Biochemist: The target is arsenate reductase from Litorivicinus lipolyticus, possibly just one domain of it, and the binder is a 92-residue minibinder.

Target sequence: MERTGMKVYGIPNCDTVARARKYLNGRGVTYQFCDLRGEPGIDAETIARAYQVLGAATFNTRSPSWRSLDSAQQTALKEGRDFSAAVATPTVLKRPLVFADDQILNGFNAKVWDPLFTAH

Starting binder: GEEEEQEELEREERMLRRMERILRRMERFFRRLLQMFIRIAHFLVDNGLENNPAMEFARRMAFLFNARRRFLRRIRRFLRRRRERIRRRLRQ

The two are predicted to dock like this:
């Protein structure tokens, strides 16, 4: 198991997150689920780490939560200057957000995930 | 004698340190390629092209680059273990 200590950030009743958890459980992958709306949620440092790898793809810019942000907040997030709007409104994050050793990824699709989680 | 042995161990430790740096850079390179093809695969899914032949190409590339990244990591960890053995001997 090369993926011990894996963290999965999401919202429990999100369909995409539920499918990702079912996928990981079915493969015997151990992970910690981190509820974005829980206590603690997600902090700016964690979002910054994701942004370093994913860039603007860290965020779901088509979501209602994103559209509720003002232009300055959206620009600050896209440019990676200030993540406070995403800390306050974590539903702007593309879910699930996954930290697995030296890999950071987001969104779930089984065909996309298979190369990463196929044993061997 | 003893002074020559220590100098040789110090040279080996420096060489292994340089090799580890090179492997780390190569590992990061393949990690970036892996991330690129994972993002391409997600783009295809988001645009209804999950069954397009480009999807299989992206998946194969992600597999190959992930395998390469893991191979390089294994070599780097081996060199790190050798360096630690050398460091212990130098401390005696």
């Amino acid at each position: 198991m090369e993926r011990t200590g894996m963290k999965v950030y999401g919202i429990p009743n999100c369909d995409t997150v539920a499918r990702a958890r079912k996928y990981l459980n079915g493969r015997g992958v151990t992970y910690q689920f981190c509820d974005l709306r829980g206590e603690p949620g997600i902090d700016a440092e964690t979002i910054a780490r994701a942004y370093q790898v994913l860039g603007a793809a860290t965020f779901n810019t088509r979501s209602p939560s994103w559209r509720s942000l003002d232009s300055a907040q959206q620009t600050a997030l896209k440019e990676g200057r200030d993540f406070s709007a995403a800390v306050a409104t974590p539903t702007v994050l593309k879910r699930p957000l996954v930290f697995a050793d030296d890999q950071i990824l987001n969104g779930f699709n089984a065909k996309v995930w298979d190369p990463l989680f196929t044993a061997h | 004698g003893e002074e020559e042995e220590q100098e040789e161990l110090e040279r080996e430790e420096r060489m292994l340190r340089r090799m580890e740096r090179i492997l780390r850079r190569m590992e990061r390179f393949f990690r970036r390629l892996l991330q690129m093809f994972i993002r391409i695969a997600h783009f295809l899914v988001d645009n209804g092209l999950e069954n397009n032949p480009a999807m299989e190409f992206a998946r194969r590339m992600a597999f190959l680059f992930n395998a390469r990244r893991r191979f390089l990591r294994r070599i780097r960890r081996f060199l790190r273990r050798r360096r630690e053995r050398i460091r212990r001997r130098l401390r005696q």

What is the site like?

Structural biologist: The binder's two helices face a target strand, Q103 to N106, and a helical patch with hydrophobic V112, P115 and L116. The target's V53, K111 and D102 lie around the edges. Everything said here about binding comes from computed structures, not measurements.

Biochemist: The first trial is M55Y, in the binder's second helix, where methionine lies against target K111 and V112. What happens?

Structural biologist: The modelled interface deteriorates, so the start remains the working design. Tyrosine only grazes target N109, K111 and V112, suggesting that it fits less snugly than flexible methionine.

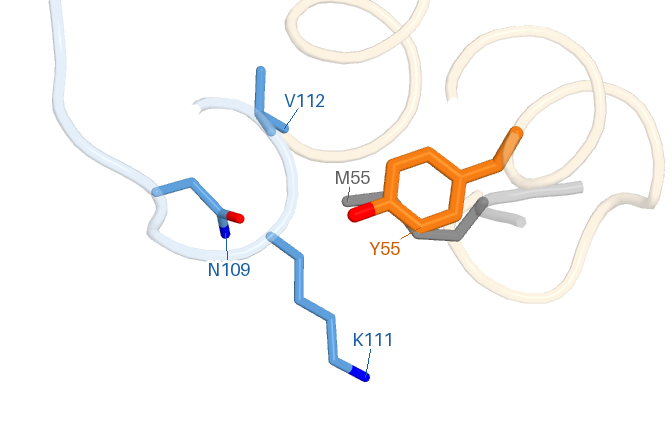
M55Y beside target N109, K111 and V112, with the old side chain gray, the new one orange and target residues blue. Here and below, any dashes link polar atoms that lie close in one sampled model; the discussion ignores those that don't recur across predictions.

Biochemist: What about R59N? This second-helix arginine hydrogen-bonds to the target's K111 backbone, touches K111 and P115, and forms a salt bridge with D114.

Structural biologist: It is predicted to be neutral and is not kept. Asparagine retains the backbone bond and the P115 contact, so the salt bridge seems dispensable.

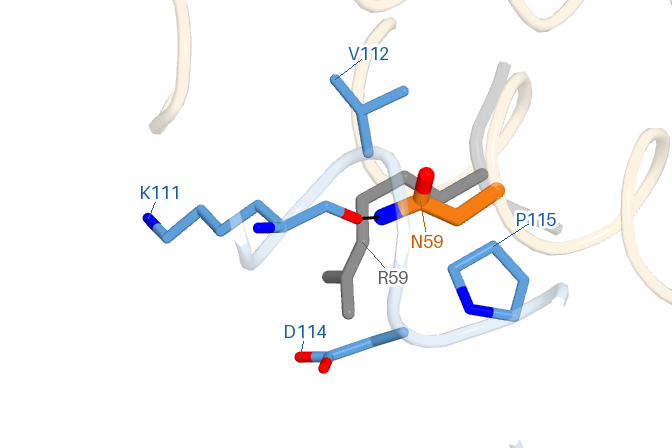
R59N with target K111, V112, D114 and P115.

Biochemist: And A41M, where a first-helix alanine meets target V112?

Structural biologist: The modelled interface improves, and this becomes the working design. Methionine still contacts V112, and binder N66 gains a hydrogen bond to the target's L116 backbone, although two salt bridges disappear. The longer nonpolar chain probably fills the space over V112 better.

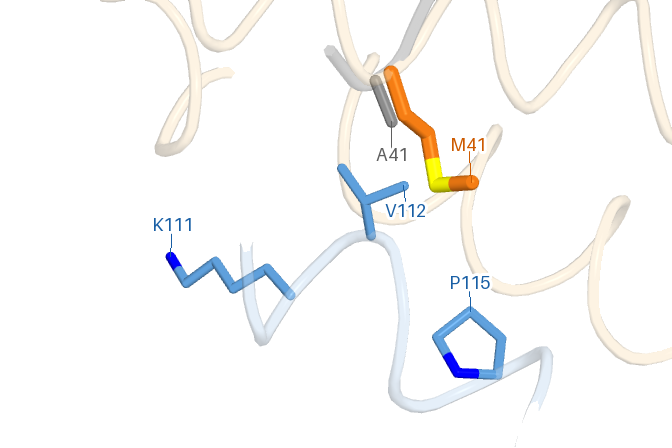
A41M with target K111, V112 and P115.

Biochemist: F63Q replaces a second-helix ring that rests against target P115, T118 and H120. How does it fare?

Structural biologist: It is predicted to bind more weakly, so F63 stays. Glutamine hardly reaches P115. A polar amide is probably a poor substitute for an aromatic face against proline.

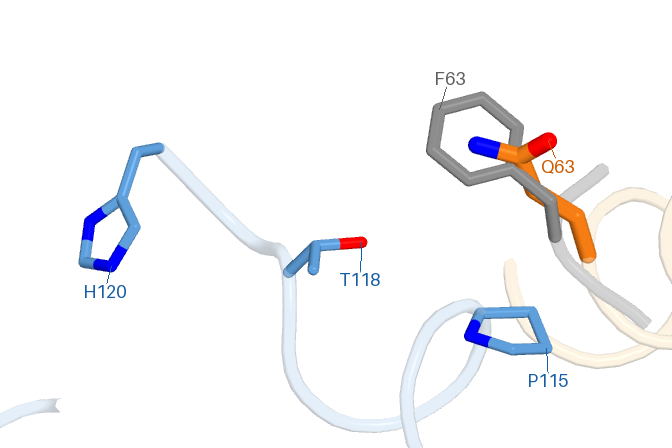
F63Q with target P115, T118 and H120.

Biochemist: Next is R31Y+M55F. In the first helix R31 touches target D102, while M55 touches target K111.

Structural biologist: That pair is much less likely to bind, by the model, and is dropped. Tyrosine meets target V53 and Q103 and bonds to the D102 and I104 backbones, while phenylalanine contacts K111 and V112. Binder N66 loses its backbone bond, but the contacts don't explain so large a decline or single out either substitution.

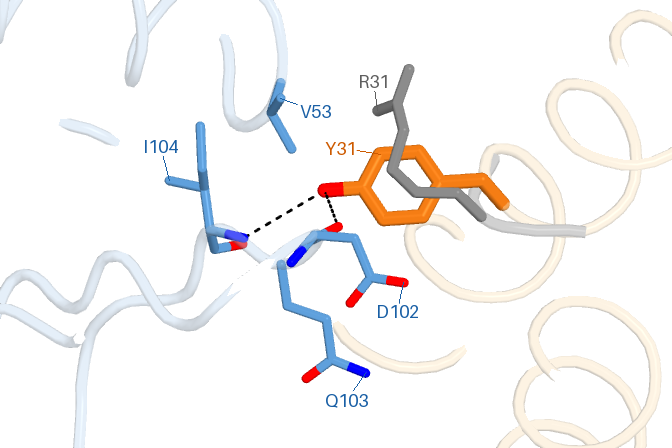
R31Y with target V53, D102, Q103 and I104.

Biochemist: What does R70K do? This second-helix arginine hydrogen-bonds to the target's T118 backbone and to H120, which it also lies against.

Structural biologist: Predicted binding is essentially unchanged, and R70 stays. Lysine only brushes target L116 and H120, so those bonds to the target's tail appear to add little.

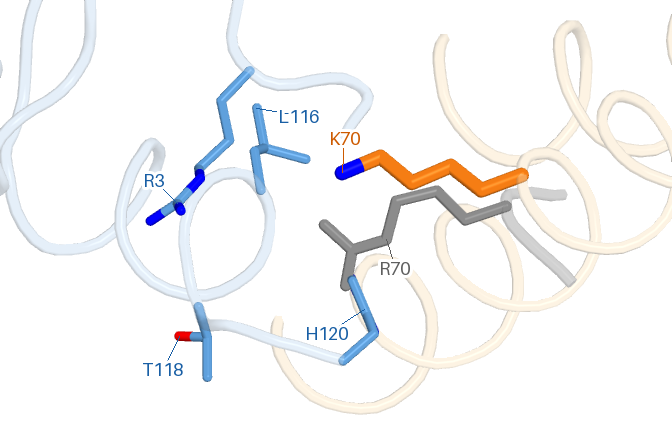
R70K with target R3, L116, T118 and H120.

Biochemist: Then comes L34F+A62S. First-helix L34 contacts target Q103 and L116, and second-helix A62 has no steady partner.

Structural biologist: The modelled interface deteriorates sharply, so neither is kept. Phenylalanine has leucine's partners and serine touches target P115, but binder I38 and N66 lose their contacts with L116, and R59 loses P115. Added bulk or a hydroxyl may disturb this hydrophobic patch, though the effects can't be separated.

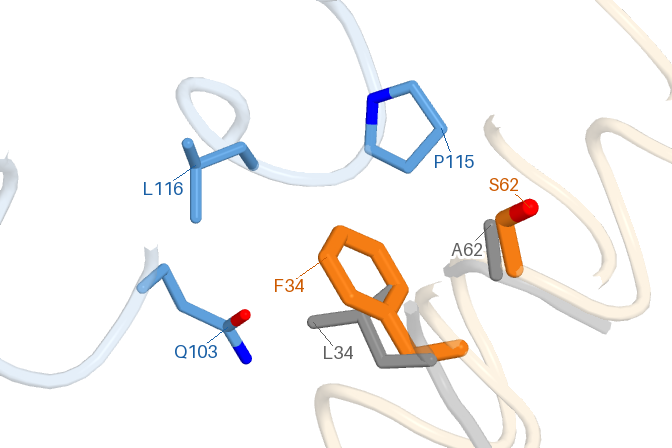
L34F+A62S with target Q103, P115 and L116.

Biochemist: How about A67V+R70L, in the second helix? Both old residues touch target H120, and R70 also bonds to the T118 backbone.

Structural biologist: The pair is predicted to be neutral and is set aside. Valine meets target A119, while leucine skims E2 and A119. Again, the hydrogen bonds to the tail look expendable.

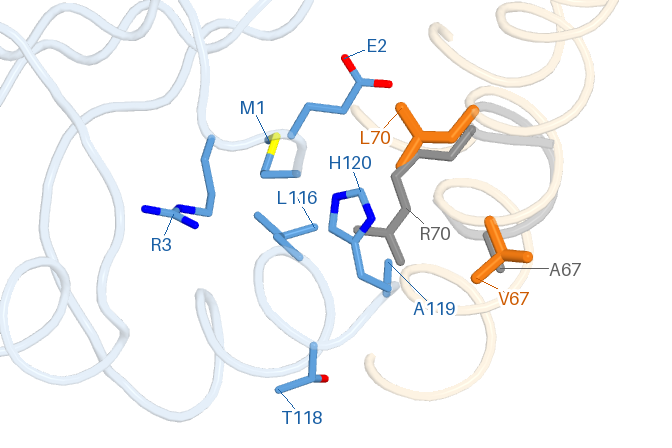
A67V+R70L with target M1, E2, R3, L116, T118, A119 and H120.

Biochemist: What if the methionine against target V112 becomes aromatic, as in M41F?

Structural biologist: It is far less likely to bind, by the model, and M41 stays. No reliable bound arrangement emerges, so there are no contacts to interpret. A rigid ring may not fit where methionine can bend.

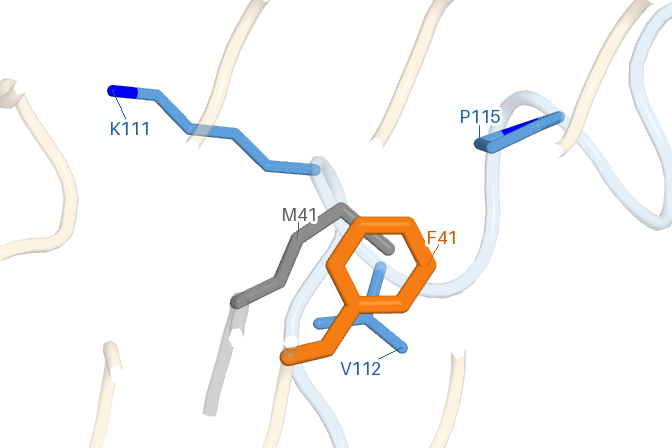
M41F with target K111, V112 and P115.

Biochemist: And M41W, replacing that same methionine on target V112?

Structural biologist: This is expected to be a much weaker binder and is discarded. Tryptophan reaches target N109 and V112, but binder H42 loses its bond to the N106 backbone and binder V45 loses N109. The large ring plausibly displaces its neighbours.

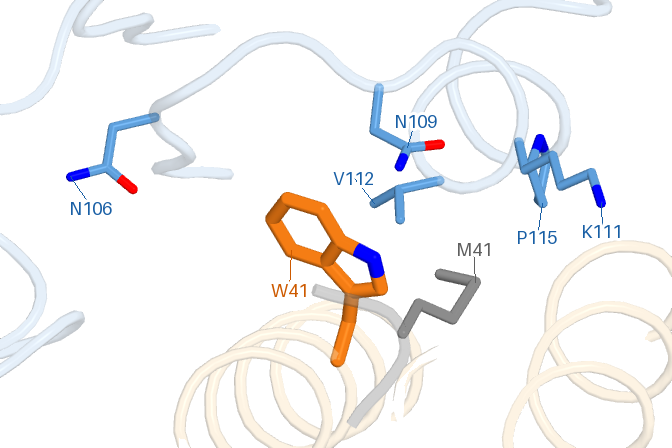
M41W with target N106, N109, K111, V112 and P115.

Biochemist: R69V changes a second-helix arginine that forms a salt bridge with target D102. What follows?

Structural biologist: The modelled interface holds level, and R69 stays. Valine makes no steady contact, while binder D46 regains a salt bridge with target K94. Either that compensates, or the original charge pair contributes little.

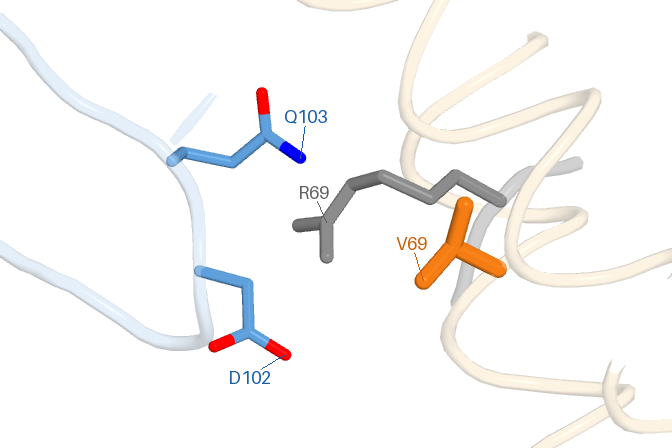
R69V with target D102 and Q103.

Biochemist: Now H42Q+R59Q. First-helix H42 bonds to the target's N106 backbone and touches G107 and V112. R59 bonds to the K111 backbone and touches K111 and P115.

Structural biologist: The pair is predicted to bind more tightly and becomes the working design. Q59 keeps the backbone bond and the P115 contact, while Q42 only grazes target K94, N106 and V112. Binder Q35 also loses its bond to the target's I104 backbone. These contacts don't explain the gain, and neither glutamine can be credited alone.

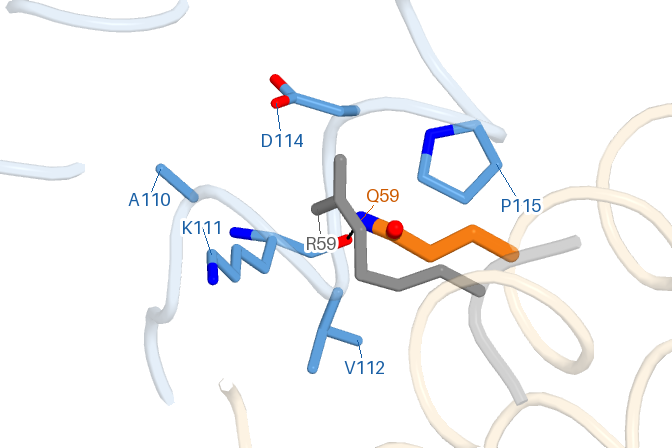
R59Q with target A110, K111, V112, D114 and P115.

Biochemist: In the loop between the binder's helices, N51 hydrogen-bonds to target K111. What comes of N51R?

Structural biologist: It is predicted to be strongly deleterious, with no dependable placement of the binder, so N51 stays. Arginine would put a positive charge beside lysine and cannot accept its hydrogen bond, which may be the cause.

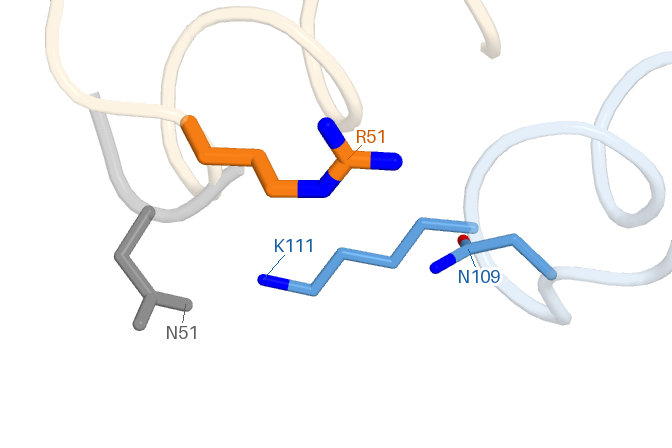
N51R laid onto the earlier design's pose, with target N109 and K111.

Biochemist: Consider R31Y+Q35N, in the first helix. R31 now forms a salt bridge with target D102, and Q35 lies against target V53.

Structural biologist: Predicted binding stays about the same, and the pair is not adopted. Tyrosine bonds to the target's D102 backbone and touches Q103, to which asparagine also bonds, while binder L34 loses Q103. The exchanges may cancel, and tyrosine at 31 seems tolerable in this setting.

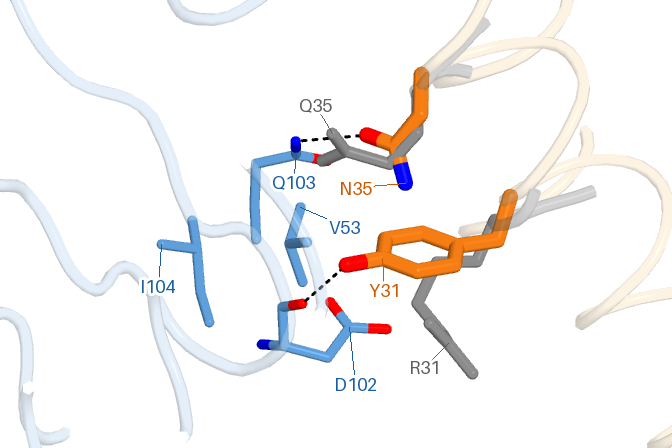
R31Y+Q35N with target V53, D102, Q103 and I104.

Biochemist: What about F63Y, where the phenylalanine now touches only target P115?

Structural biologist: It is predicted to be neutral, so F63 remains. Tyrosine keeps P115 and adds target T118. Given the result with glutamine, the ring seems to be what matters.

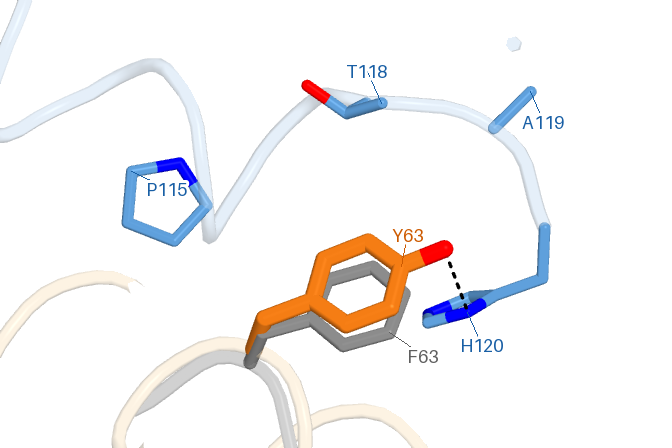
F63Y with target P115, T118, A119 and H120.

Biochemist: And M55F+Q59R? M55 contacts target K111 and V112, while Q59 bonds to the K111 backbone and touches P115.

Structural biologist: The modelled interface is about as good as before, and the working design stands. Phenylalanine keeps both partners, and arginine keeps the backbone bond and pairs with target D114. So a ring at 55 is not always costly, though the two effects could offset each other.

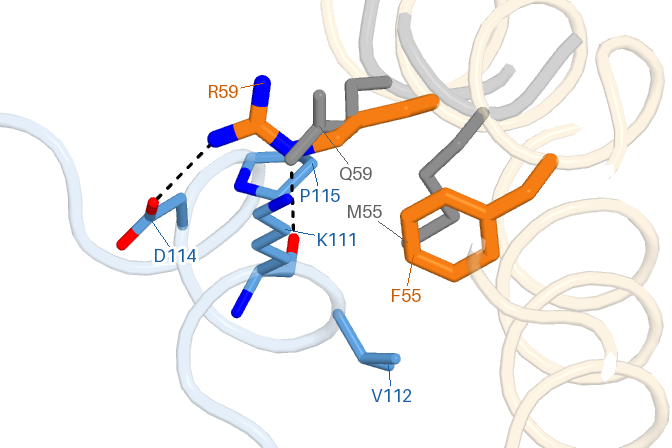
M55F+Q59R with target K111, V112, D114 and P115.

Biochemist: R39N alters a first-helix arginine that hydrogen-bonds to the target's V53 backbone. What is the result?

Structural biologist: It is expected to be a stronger binder and becomes the working design. Asparagine keeps that bond, binder Q35 gains bonds to target Q103 and the I104 backbone, and binder I38 now meets Q103. The shorter side chain may let the helix settle against the strand.

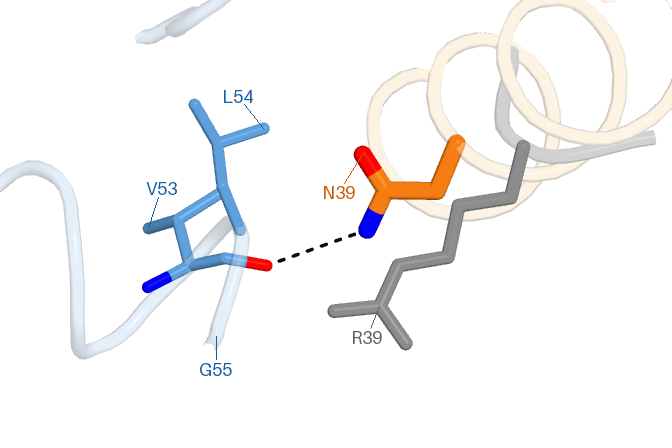
R39N with target V53, L54 and G55.

Biochemist: How does F63Y+A67R do? F63 rests on target P115, and A67 now has no steady contact.

Structural biologist: The pair is predicted to be neutral and is left out. Tyrosine keeps P115, arginine finds no partner, and binder Q42 loses a bond to target N106. The preserved ring contact probably accounts for the similar result.

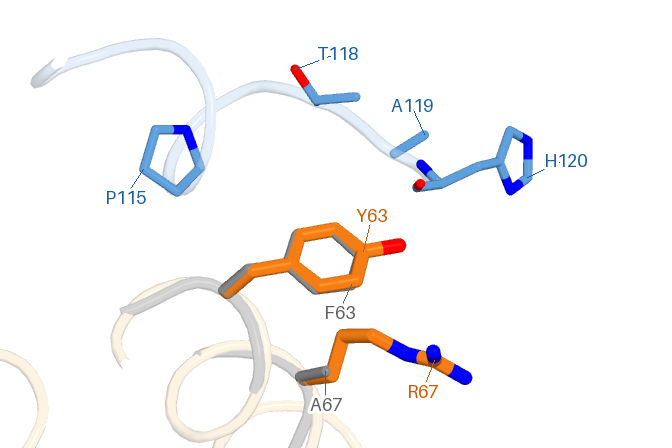
F63Y+A67R with target P115, T118, A119 and H120.

Biochemist: And R24Y+R80A, one in each helix, where neither arginine steadily touches the target?

Structural biologist: Predicted binding hardly moves, and both arginines stay. Binder N66 loses its bond to the target's L116 backbone, but neither new residue makes steady contact, so these positions likely lie outside the interface.

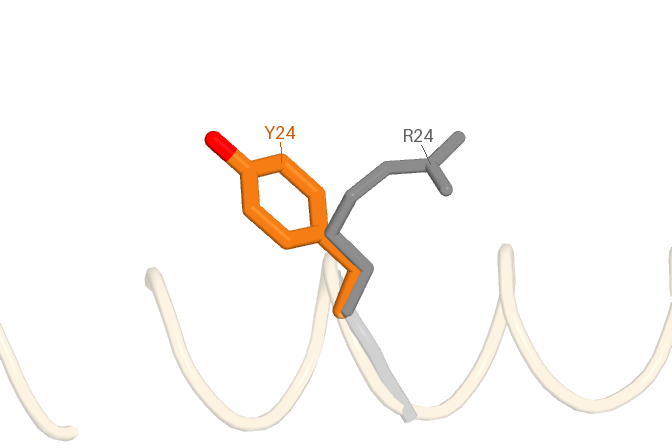
R24Y, with no target residue close enough to be drawn.

Biochemist: Which design is best overall?

Structural biologist: The one carrying R39N+A41M+H42Q+R59Q. It is far more likely to bind than the start, by the model, and its interface is predicted with confidence.

Final binder: GEEEEQEELEREERMLRRMERILRRMERFFRRLLQMFINIMQFLVDNGLENNPAMEFAQRMAFLFNARRRFLRRIRRFLRRRRERIRRRLRQ

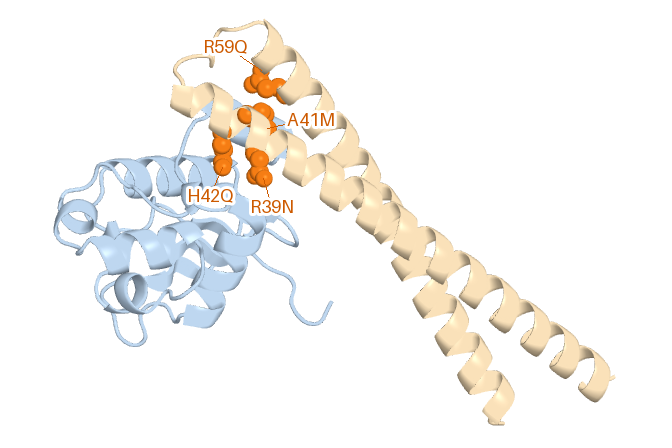
The whole final complex, with the target pale blue, the binder pale orange and side chains that differ from the start as orange spheres.

Biochemist: So what does this target want from a binder?

Structural biologist: The predictions favor nonpolar cover for the target's V112, P115 and L116. That means flexible methionine at binder position 41 and an aromatic ring at 63, supported by I38, M55 and A62.

Around that patch, they favor uncharged hydrogen-bonding side chains. In the final model, binder Q35 and Q42 bond to the target strand, N39 to the V53 backbone, and N51 and Q59 to K111 and its backbone. The salt bridges from binder 59 and 69, and the tail contacts from 70, appear optional.

They disfavor large rings at binder position 41, arginine at 51, glutamine at 63 and tyrosine at 55, as well as the combinations L34F+A62S and R31Y+M55F.